# Side-chain replacements in a nanobody against a methyltransferase DNA-binding domain protein

The target was a methylated-DNA-[protein]-cysteine S-methyltransferase DNA binding domain-containing protein from Actinomycetota.

Target sequence: MTPAPPGFHPHPDPTDLTPFQQAVVGVVTTLRKGEVATYAEVADDAGHPGAGQAVANVLRRVPDLPWWRVVPAGGRLYRTHAPTQAPLLRAEGVELTEDTTGRLHVDVG

Starting nanobody sequence: QVQLVESGGGMVQPGGSLRLSCAASGFTFSSYVMSWVRRAPGKGPEWVSDISQDGSNKWYADSVKGRFTISRDNAKNTLYLQMNSLKPEDTALYYCARPDSNYFFGKIHWGQGTQVTVSS

The two are predicted to dock like this:
Amino acid sequence: MTPAPPGFHPHPDPTDLTPFQQAVVGVVTTLRKGEVATYAEVADDAGHPGAGQAVANVLRRVPDLPWWRVVPAGGRLYRTHAPTQAPLLRAEGVELTEDTTGRLHVDVG
Amino acid sequence: QVQLVESGGGMVQPGGSLRLSCAASGFTFSSYVMSWVRRAPGKGPEWVSDISQDGSNKWYADSVKGRFTISRDNAKNTLYLQMNSLKPEDTALYYCARPDSNYFFGKIHWGQGTQVTVSS
């Protein structure tokens, strides 16, 4: 039996989300197959430039979002996250390239 | 409960072929991206290949391109890896893997692995 993944919470009541958190959910759900955005871009589009960490916190709190479409600055995937995130991105036609240090990158605008 | 059971490993000479299978149960197989990952002796896990949910898109590590083919049969809930032109460096424990898309950086579900040994 597989235990629940770390950092997961029960589905929150939508009325428990702040206006910012609701805006982040809205922005992330508009990302379509094959589209990516950085945490900073999501925060900016949600009306709070510079709040990229808070975007990550929303993704951690709210399940069933297309979280894999949100990437770090420069598109450089974290080593610990890439084994989970990269297959999901590839399946949507997103091209990943490996740099000289072995880190995977997605092309971001 | 998610179960992944790999089979088809064995010993083979360089240049030989093997076909690995992974029987999946406990989830809607056709809804998930699937991967093959291998672990050579004394090394960490190495990604080998991914396949999209309907099998229409496939990706390979540079080290196996042109030699390995990933496929899936969604009617039989089975993932495959056809390995041709095998080399000693392909020797590893091969795992069927299902990345969890439901939760932010959820766990990868793994099978027990099947051993592939390529030796002259």
């Amino acid at each position: 039996m597989t235990p629940a993944p770390p950092g997961f919470h029960p589905h929150p009541d939508p009325t428990d989300l702040t206006p910012f958190q609701q805006a982040v959910v809205g922005v992330v759900t508009t990302l379509r197959k094959g589209e990516v955005a950085t945490y900073a871009e999501v925060a900016d589009d949600a009306g709070h430039p510079g709040a990229g960490q808070a975007v990550a916190n929303v993704l951690r709190r709210v399940p069933d979002l297309p979280w894999w479409r949100v990437v770090p600055a420069g598109g450089r995937l974290y080593r610990t996250h890439a084994p989970t995130q990269a297959p999901l991105l590839r399946a949507e036609g997103v091209e990943l390239t490996e740099d000289t240090t072995g880190r995977l990158h997605v092309d971001v605008g | 409960q998610v179960q992944l059971v790999e089979s088809g490993g064995g010993m083979v000479q360089p240049g030989g072929s093997l076909r690995l299978s992974c029987a999946a149960s406990g989830f809607t197989f056709s809804s998930y991206v699937m991967s093959w990952v291998r672990r050579a002796p004394g090394k960490g896990p190495e990604w080998v290949s991914d396949i999209s949910q309907d099998g229409s898109n496939k990706w390979y590590a540079d080290s196996v391109k042109g030699r390995f083919t990933i496929s899936r049969d969604n009617a039989k809930n089975t993932l495959y890896l056809q390995m041709n032109s095998l080399k000693p460096e392909d020797t590893a424990l091969y795992y069927c893997a299902r990345p969890d898309s439901n939760y932010f950086f959820g766990k990868i579900h793994w099978g027990q692995g099947t051993q592939v040994t390529v030796s002259s």

Nothing here was measured; all structures and outcomes were computed predictions.

## Arginine in place of Asn102

Arginine in place of Asn102, in the binder's CDR3, seemed to diminish predicted affinity relative to the starting design. Asparagine had hydrogen-bonded to target Asp64, both backbone to backbone and through a side chain. Arginine can pair with aspartate, but this variant could not be placed reliably on the target, so the loss went unexplained.

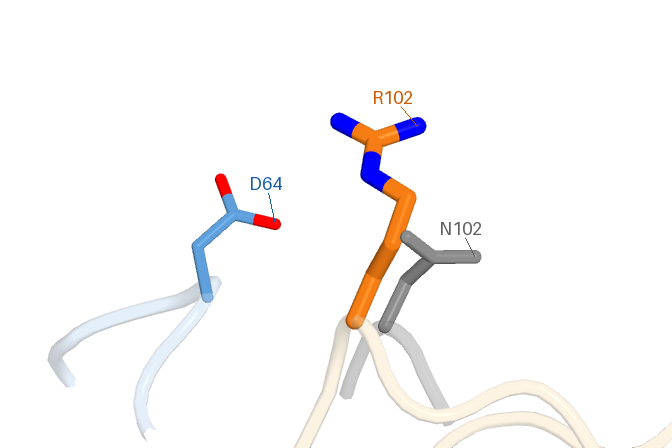
Arginine (orange) in place of binder Asn102 (gray), with target Asp64 (blue). Throughout, dashed lines are the polar contacts of just the one model drawn; a bond that most other predictions lack is treated as absent in the text.

## Phenylalanine in place of Pro99, serine in place of Phe105, glutamine in place of Gly106

Against the best design so far, still the starting one, this triple CDR3 variant lost on predicted affinity. Binder Pro99 had rested against target Pro87, and binder Phe105 against target Trp67, His81 and Gln85, while Gly106 only grazed the target. The new binding geometry was uncertain, and no single replacement could be blamed.

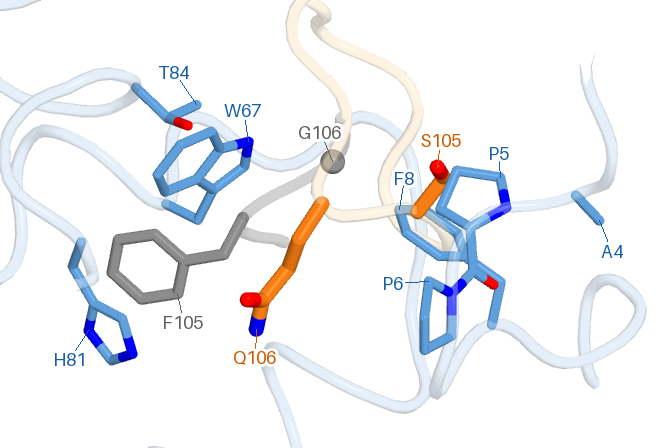
Binder Ser105 and Gln106, overlaid on the earlier pose, near target Pro5, Trp67, His81 and Thr84.

## Methionine in place of Val33, tryptophan in place of Pro99, methionine in place of Tyr103

In simulations of the complex, this variant was predicted to bind less favorably than the best design so far. It found no convincing orientation. The binder's CDR1 residue Val33 had fitted against target Pro87, Leu88 and Ala91, and its Tyr103 against target Phe8 and Pro63. Larger side chains at binder positions 33 and 99 may have crowded the target helix carrying Pro87.

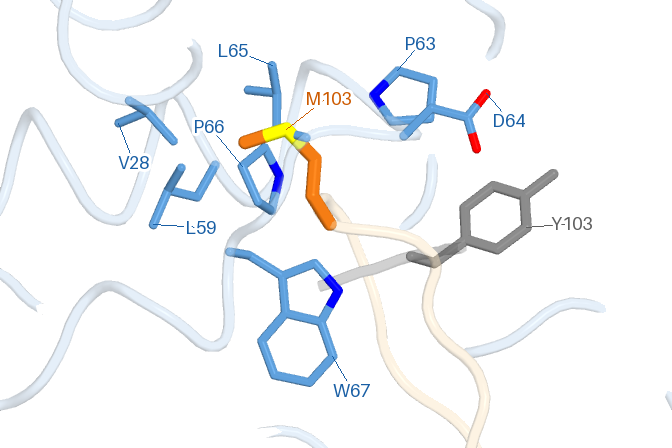
Methionine in place of binder Tyr103, overlaid on the earlier pose, near target Pro63 and Trp67.

## Tryptophan in place of Val33, phenylalanine in place of Tyr103

This pair of replacements led to a predicted affinity loss, with no dependable model of the complex. Phenylalanine removed only the hydroxyl of binder Tyr103, whereas tryptophan put a double ring where a small valine had met the target helix. Crowding was plausible, though neither change was tried alone.

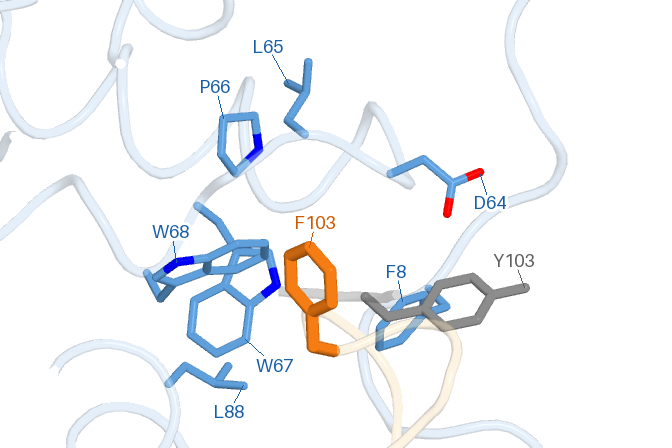
Phenylalanine in place of binder Tyr103, overlaid on the earlier pose, near target Phe8 and Trp67.

## Isoleucine in place of Tyr103, tyrosine in place of Phe104

These neighboring CDR3 replacements seemed to weaken predicted binding. Binder Phe104 had nestled against target Leu59, Arg60 and Trp67, where an added hydroxyl might have been costly to bury. Isoleucine also removed the ring that had met target Phe8. The new contacts could not be established.

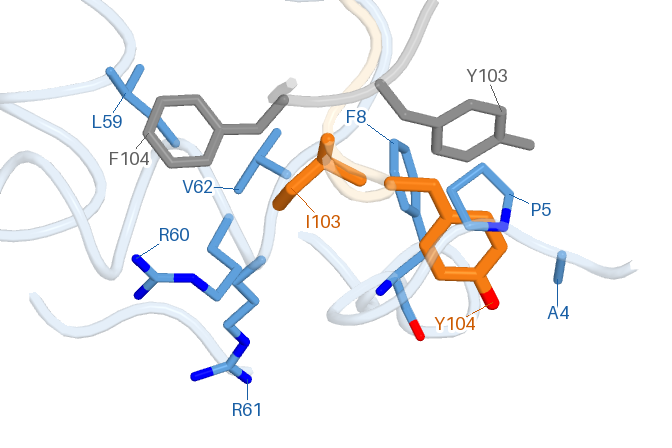
Binder Ile103 and Tyr104, overlaid on the earlier pose, near target Phe8, Leu59 and Arg60.

## Histidine in place of Asp50, tyrosine in place of Ile108

Against the best design so far, this variant lost on computed affinity, and its placement was unclear. Asp50, in the binder's CDR2, had formed a salt bridge with target Arg90, which a mostly neutral histidine would not reproduce. Tyrosine added bulk where binder Ile108 had touched target Pro83 and Thr84.

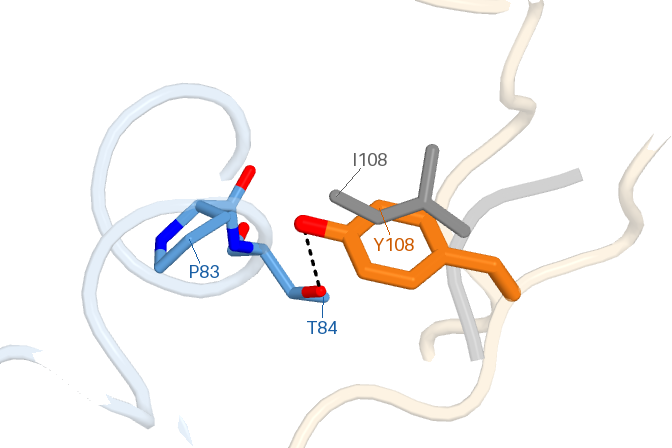
Tyrosine in place of binder Ile108, with target Pro83 and Thr84.

## Proline in place of Ser101 and of Phe105

In simulations, the double proline variant was predicted to bind more favorably than the starting design and became the best design so far. Binder Pro101 kept serine's backbone hydrogen bond to target Trp67 and its packing against target Trp68 and Leu88. Binder Pro105 retained contact with target His81 but gave up target Trp67 and Gln85.

Elsewhere, binder Asn57 gained a hydrogen bond to the backbone of target Ala91, and binder Phe104 reached target His81. Binder Trp59 left target Ala91, and binder Asn102 and Tyr103 each lost a hydrogen bond. Proline restricts backbone motion, so the pair may have helped by holding CDR3 in a suitable shape.

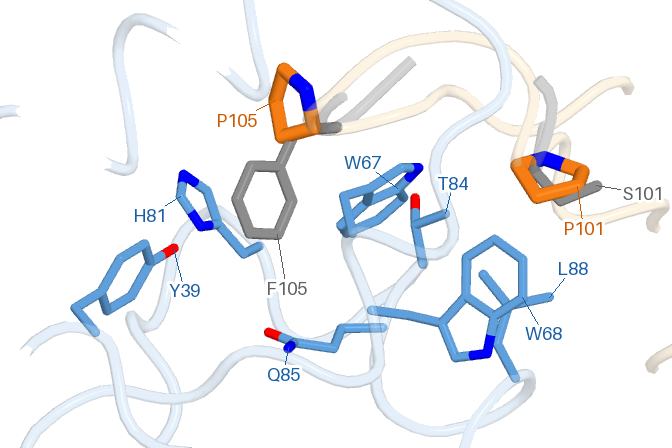
Prolines in place of binder Ser101 and Phe105, with target Trp67, Trp68, His81 and Leu88.

## Isoleucine in place of Phe104

Isoleucine in place of Phe104 brought a large predicted affinity loss. The binder's ring had lain against target Leu59, Arg60, Trp67 and His81, and without it no reliable arrangement emerged. A shorter, branched side chain probably could not span these residues.

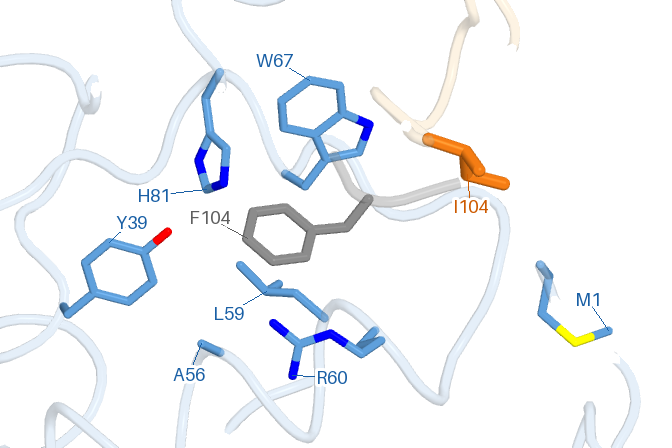
Isoleucine in place of binder Phe104, overlaid on the earlier pose, near target Leu59, Arg60, Trp67 and His81.

## Methionine in place of Phe104

Methionine in place of Phe104 seemed to diminish predicted affinity sharply, again leaving the complex unresolved. Since methionine is hydrophobic and flexible, this suggested that oiliness was insufficient. A flat aromatic face may better suit the target's arginine, tryptophan and histidine.

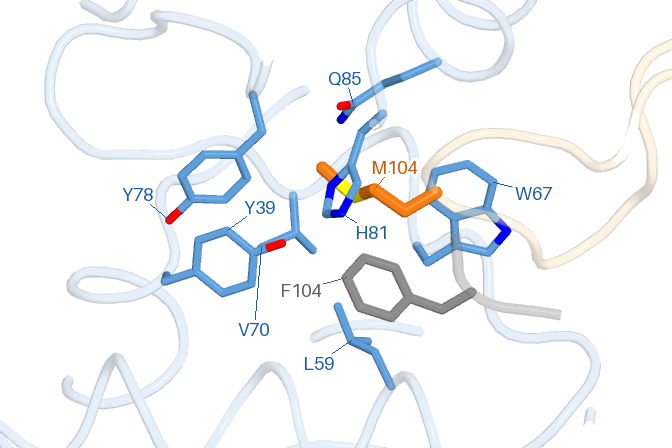
Methionine in place of binder Phe104, overlaid on the earlier pose, near target Leu59, Trp67 and His81.

## Threonine in place of Lys58, proline in place of Phe104, glutamate in place of Lys107

Against the best design so far, this variant lost heavily on predicted affinity and could not be positioned with confidence. Binder Lys58 had made no lasting target contact, and binder Lys107 only brushed target Thr84. Judging from the single replacements, removing the Phe104 ring could have been enough.

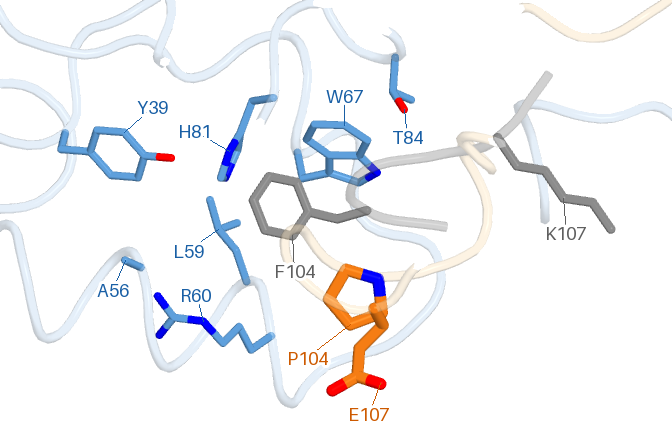
Proline and glutamate in place of binder Phe104 and Lys107, with target Leu59, Trp67, His81 and Thr84.

## Arginine in place of Ser35

In simulations, the variant with arginine in place of Ser35 was predicted to bind less favorably than the best design so far. This CDR1 serine had scarcely reached target Pro87. Arginine added a hydrogen bond to the backbone of target Pro83, but binder Val33, Trp47 and Asp50 lost their packing against target Ala91, Arg90 and Pro87, respectively. The long side chain apparently disturbed more than it contributed.

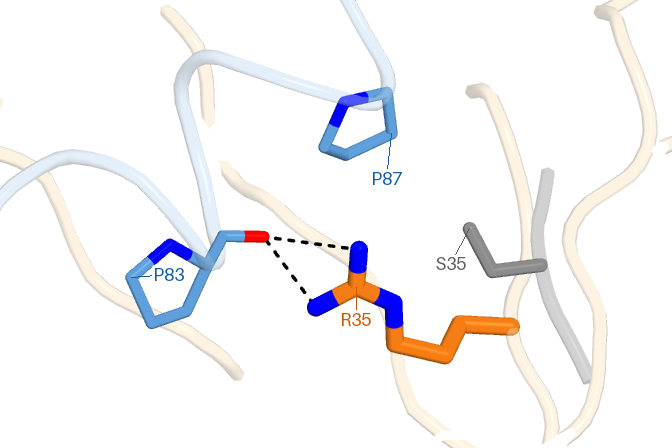
Arginine in place of binder Ser35, with target Pro83 and Pro87.

## Phenylalanine in place of Val33, tryptophan in place of Pro101

These aromatic replacements produced a large predicted affinity loss, with no trustworthy geometry. Binder Val33 had sat against target Pro87 and Ala91, and binder Pro101 against target Trp68 and Leu88. Either site may have lacked room for a large ring.

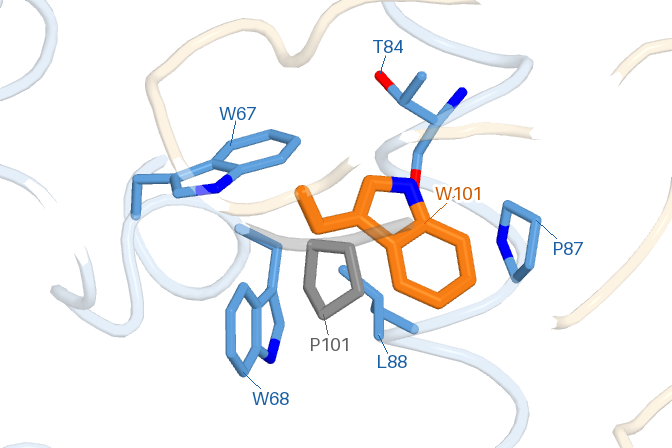
Tryptophan in place of binder Pro101, with target Trp67, Trp68 and Leu88.

## Isoleucine in place of Lys58

Isoleucine in place of Lys58 seemed to enhance predicted affinity greatly and was carried forward. Neither residue at this CDR2 position touched the target consistently. Nearby, binder Asn57 gained packing against target Ala91, and the binder's framework Trp47 shifted from target Arg90 to Pro83.

These modest changes did not explain so large a gain. Isoleucine favors extended strands, so it may have steadied this part of the nanobody.

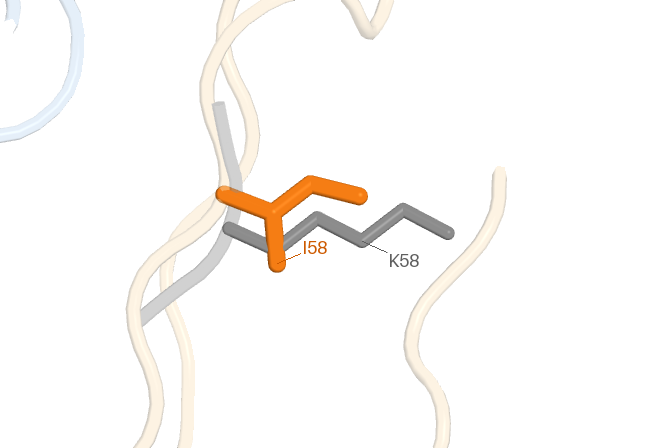
Isoleucine in place of binder Lys58, with no target residue close enough to draw.

## Alanine in place of Trp59, isoleucine in place of Pro99, arginine in place of Asn102

Against the best design so far, this variant won on predicted affinity, and all three replacements were kept. Binder Ala59, though much smaller, still touched target Arg90. Binder Ile99 retained proline's contacts with target Pro87 and Leu88 and added target Thr84. Binder Arg102 preserved the backbone hydrogen bond with target Asp64, formed a salt bridge with it, and lay against target Met1. Binder Trp47 also returned from target Pro83 to Arg90, and binder Pro105 gained a backbone hydrogen bond to target Thr84.

Fuller packing and charge pairing may both have helped. However, Arg102 alone had fared worse in the starting design, so either its value depended on its surroundings or the other replacements outweighed its cost.

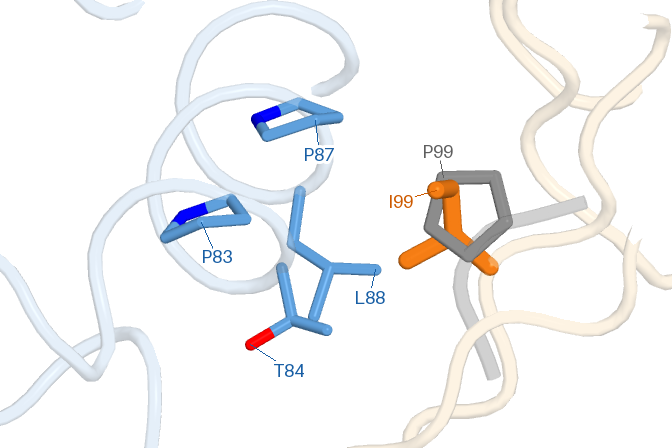
Isoleucine in place of binder Pro99, with target Pro83, Thr84, Pro87 and Leu88.

## Tyrosine in place of Ser52 and of Ile99, asparagine in place of Gly106

In simulations, this variant was predicted to bind far less favorably than the best design so far and adopted no clear orientation. Binder Ser52 had touched target Ala91, on the helix that binder Ile99 also met, so the tyrosines may have crowded it. Losing glycine could also have strained CDR3.

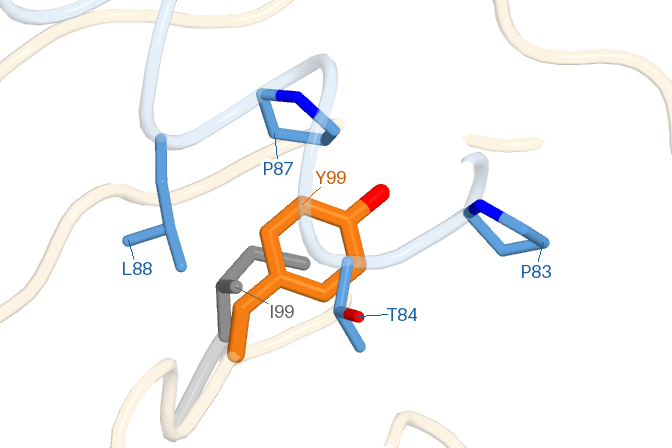
Tyrosine in place of binder Ile99, overlaid on the earlier pose, near target Thr84, Pro87 and Leu88.

## Leucine in place of Ile99, isoleucine in place of Pro101, leucine in place of Tyr103

These aliphatic replacements gave a predicted affinity loss. Binder Leu99 lost target Thr84, while binder Ile101 kept proline's contacts and added packing against target Trp67. Binder Leu103 stayed on target Pro63 but traded target Pro5 and Phe8 for His11, Arg60 and Val62. The new contacts apparently did not compensate for those lost, or perhaps for a looser loop.

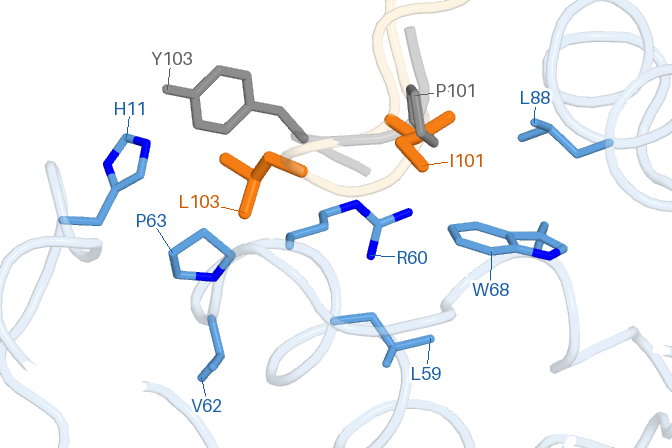
Isoleucine and leucine in place of binder Pro101 and Tyr103, with target His11, Pro63, Trp68 and Leu88.

## Threonine in place of Asn57, isoleucine in place of Tyr103, glutamine in place of Ile108

Together, these replacements seemed to diminish predicted affinity greatly. Binder Asn57 had hydrogen-bonded to target Ala91, binder Tyr103 had covered target Pro5, Phe8 and Pro63, and binder Ile108 had met target Pro83 and Thr84. Shorter reach, a missing ring or added polarity could each have mattered, but the modelled complex was too uncertain to tell.

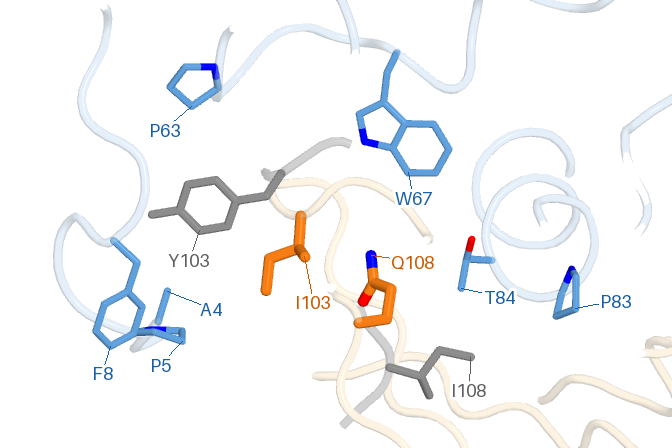
Isoleucine and glutamine in place of binder Tyr103 and Ile108, with target Phe8, Pro63, Pro83 and Thr84.

## Isoleucine in place of Asp50

Against the best design so far, the variant with isoleucine in place of Asp50 lost on predicted affinity. Isoleucine touched target Pro87, Arg90 and Ala91 but could not form aspartate's salt bridge with that arginine, and binder Val33 lost contact with target Pro87. Hydrophobic packing appeared to be a poor substitute for the charge pair.

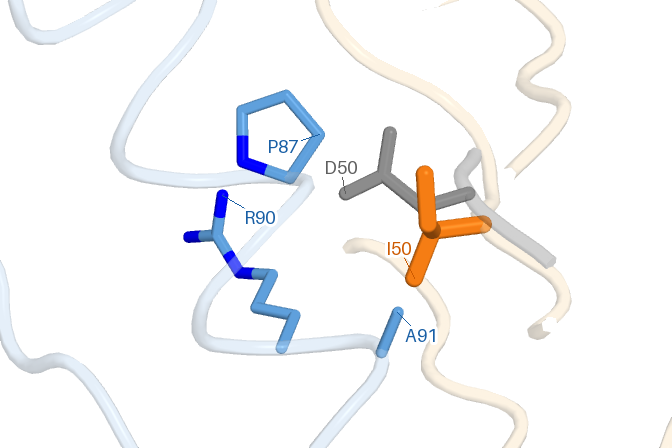
Isoleucine in place of binder Asp50, with target Pro87, Arg90 and Ala91.

## What the predictions favored

The best design overall carried Ile58, Ala59, Ile99, Pro101, Arg102 and Pro105. It was predicted to bind far better than the starting design, and its interface was modelled with confidence.

Final nanobody sequence: QVQLVESGGGMVQPGGSLRLSCAASGFTFSSYVMSWVRRAPGKGPEWVSDISQDGSNIAYADSVKGRFTISRDNAKNTLYLQMNSLKPEDTALYYCARIDPRYFPGKIHWGQGTQVTVSS

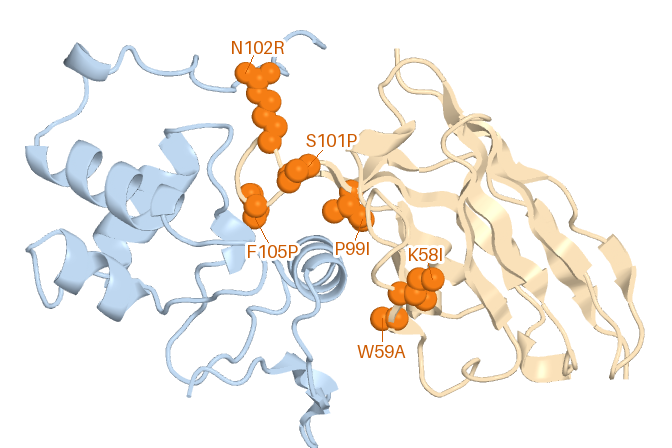
The final complex, with the target pale blue, the binder pale orange and the replaced side chains as orange spheres.

Along the target helix from Pro83 to Ala91, the predictions favored modestly sized binder side chains: hydrophobic Val33, Ile99 and Ile108, small Ser52, and Asn57 for hydrogen bonding. They also favored an acid at binder position 50, opposite target Arg90. Arginine at binder position 35 was unfavorable, as was every variant with an aromatic residue at 33 or 99, though those rings always came with other replacements.

Around target Trp67, the clearest preference was for phenylalanine at binder position 104. Keeping binder Tyr103 against target Phe8 and Pro63 also looked preferable, on less direct evidence. The binder's prolines at 101 and 105 were favored as a pair, and its Arg102, facing target Asp64, only in combination. Away from direct contact, isoleucine was strongly preferred to lysine at binder position 58. Overall, the predictions favored keeping the CDR3 rings at 103 and 104 and the Asp50 salt bridge, while avoiding bulky additions against the target helix.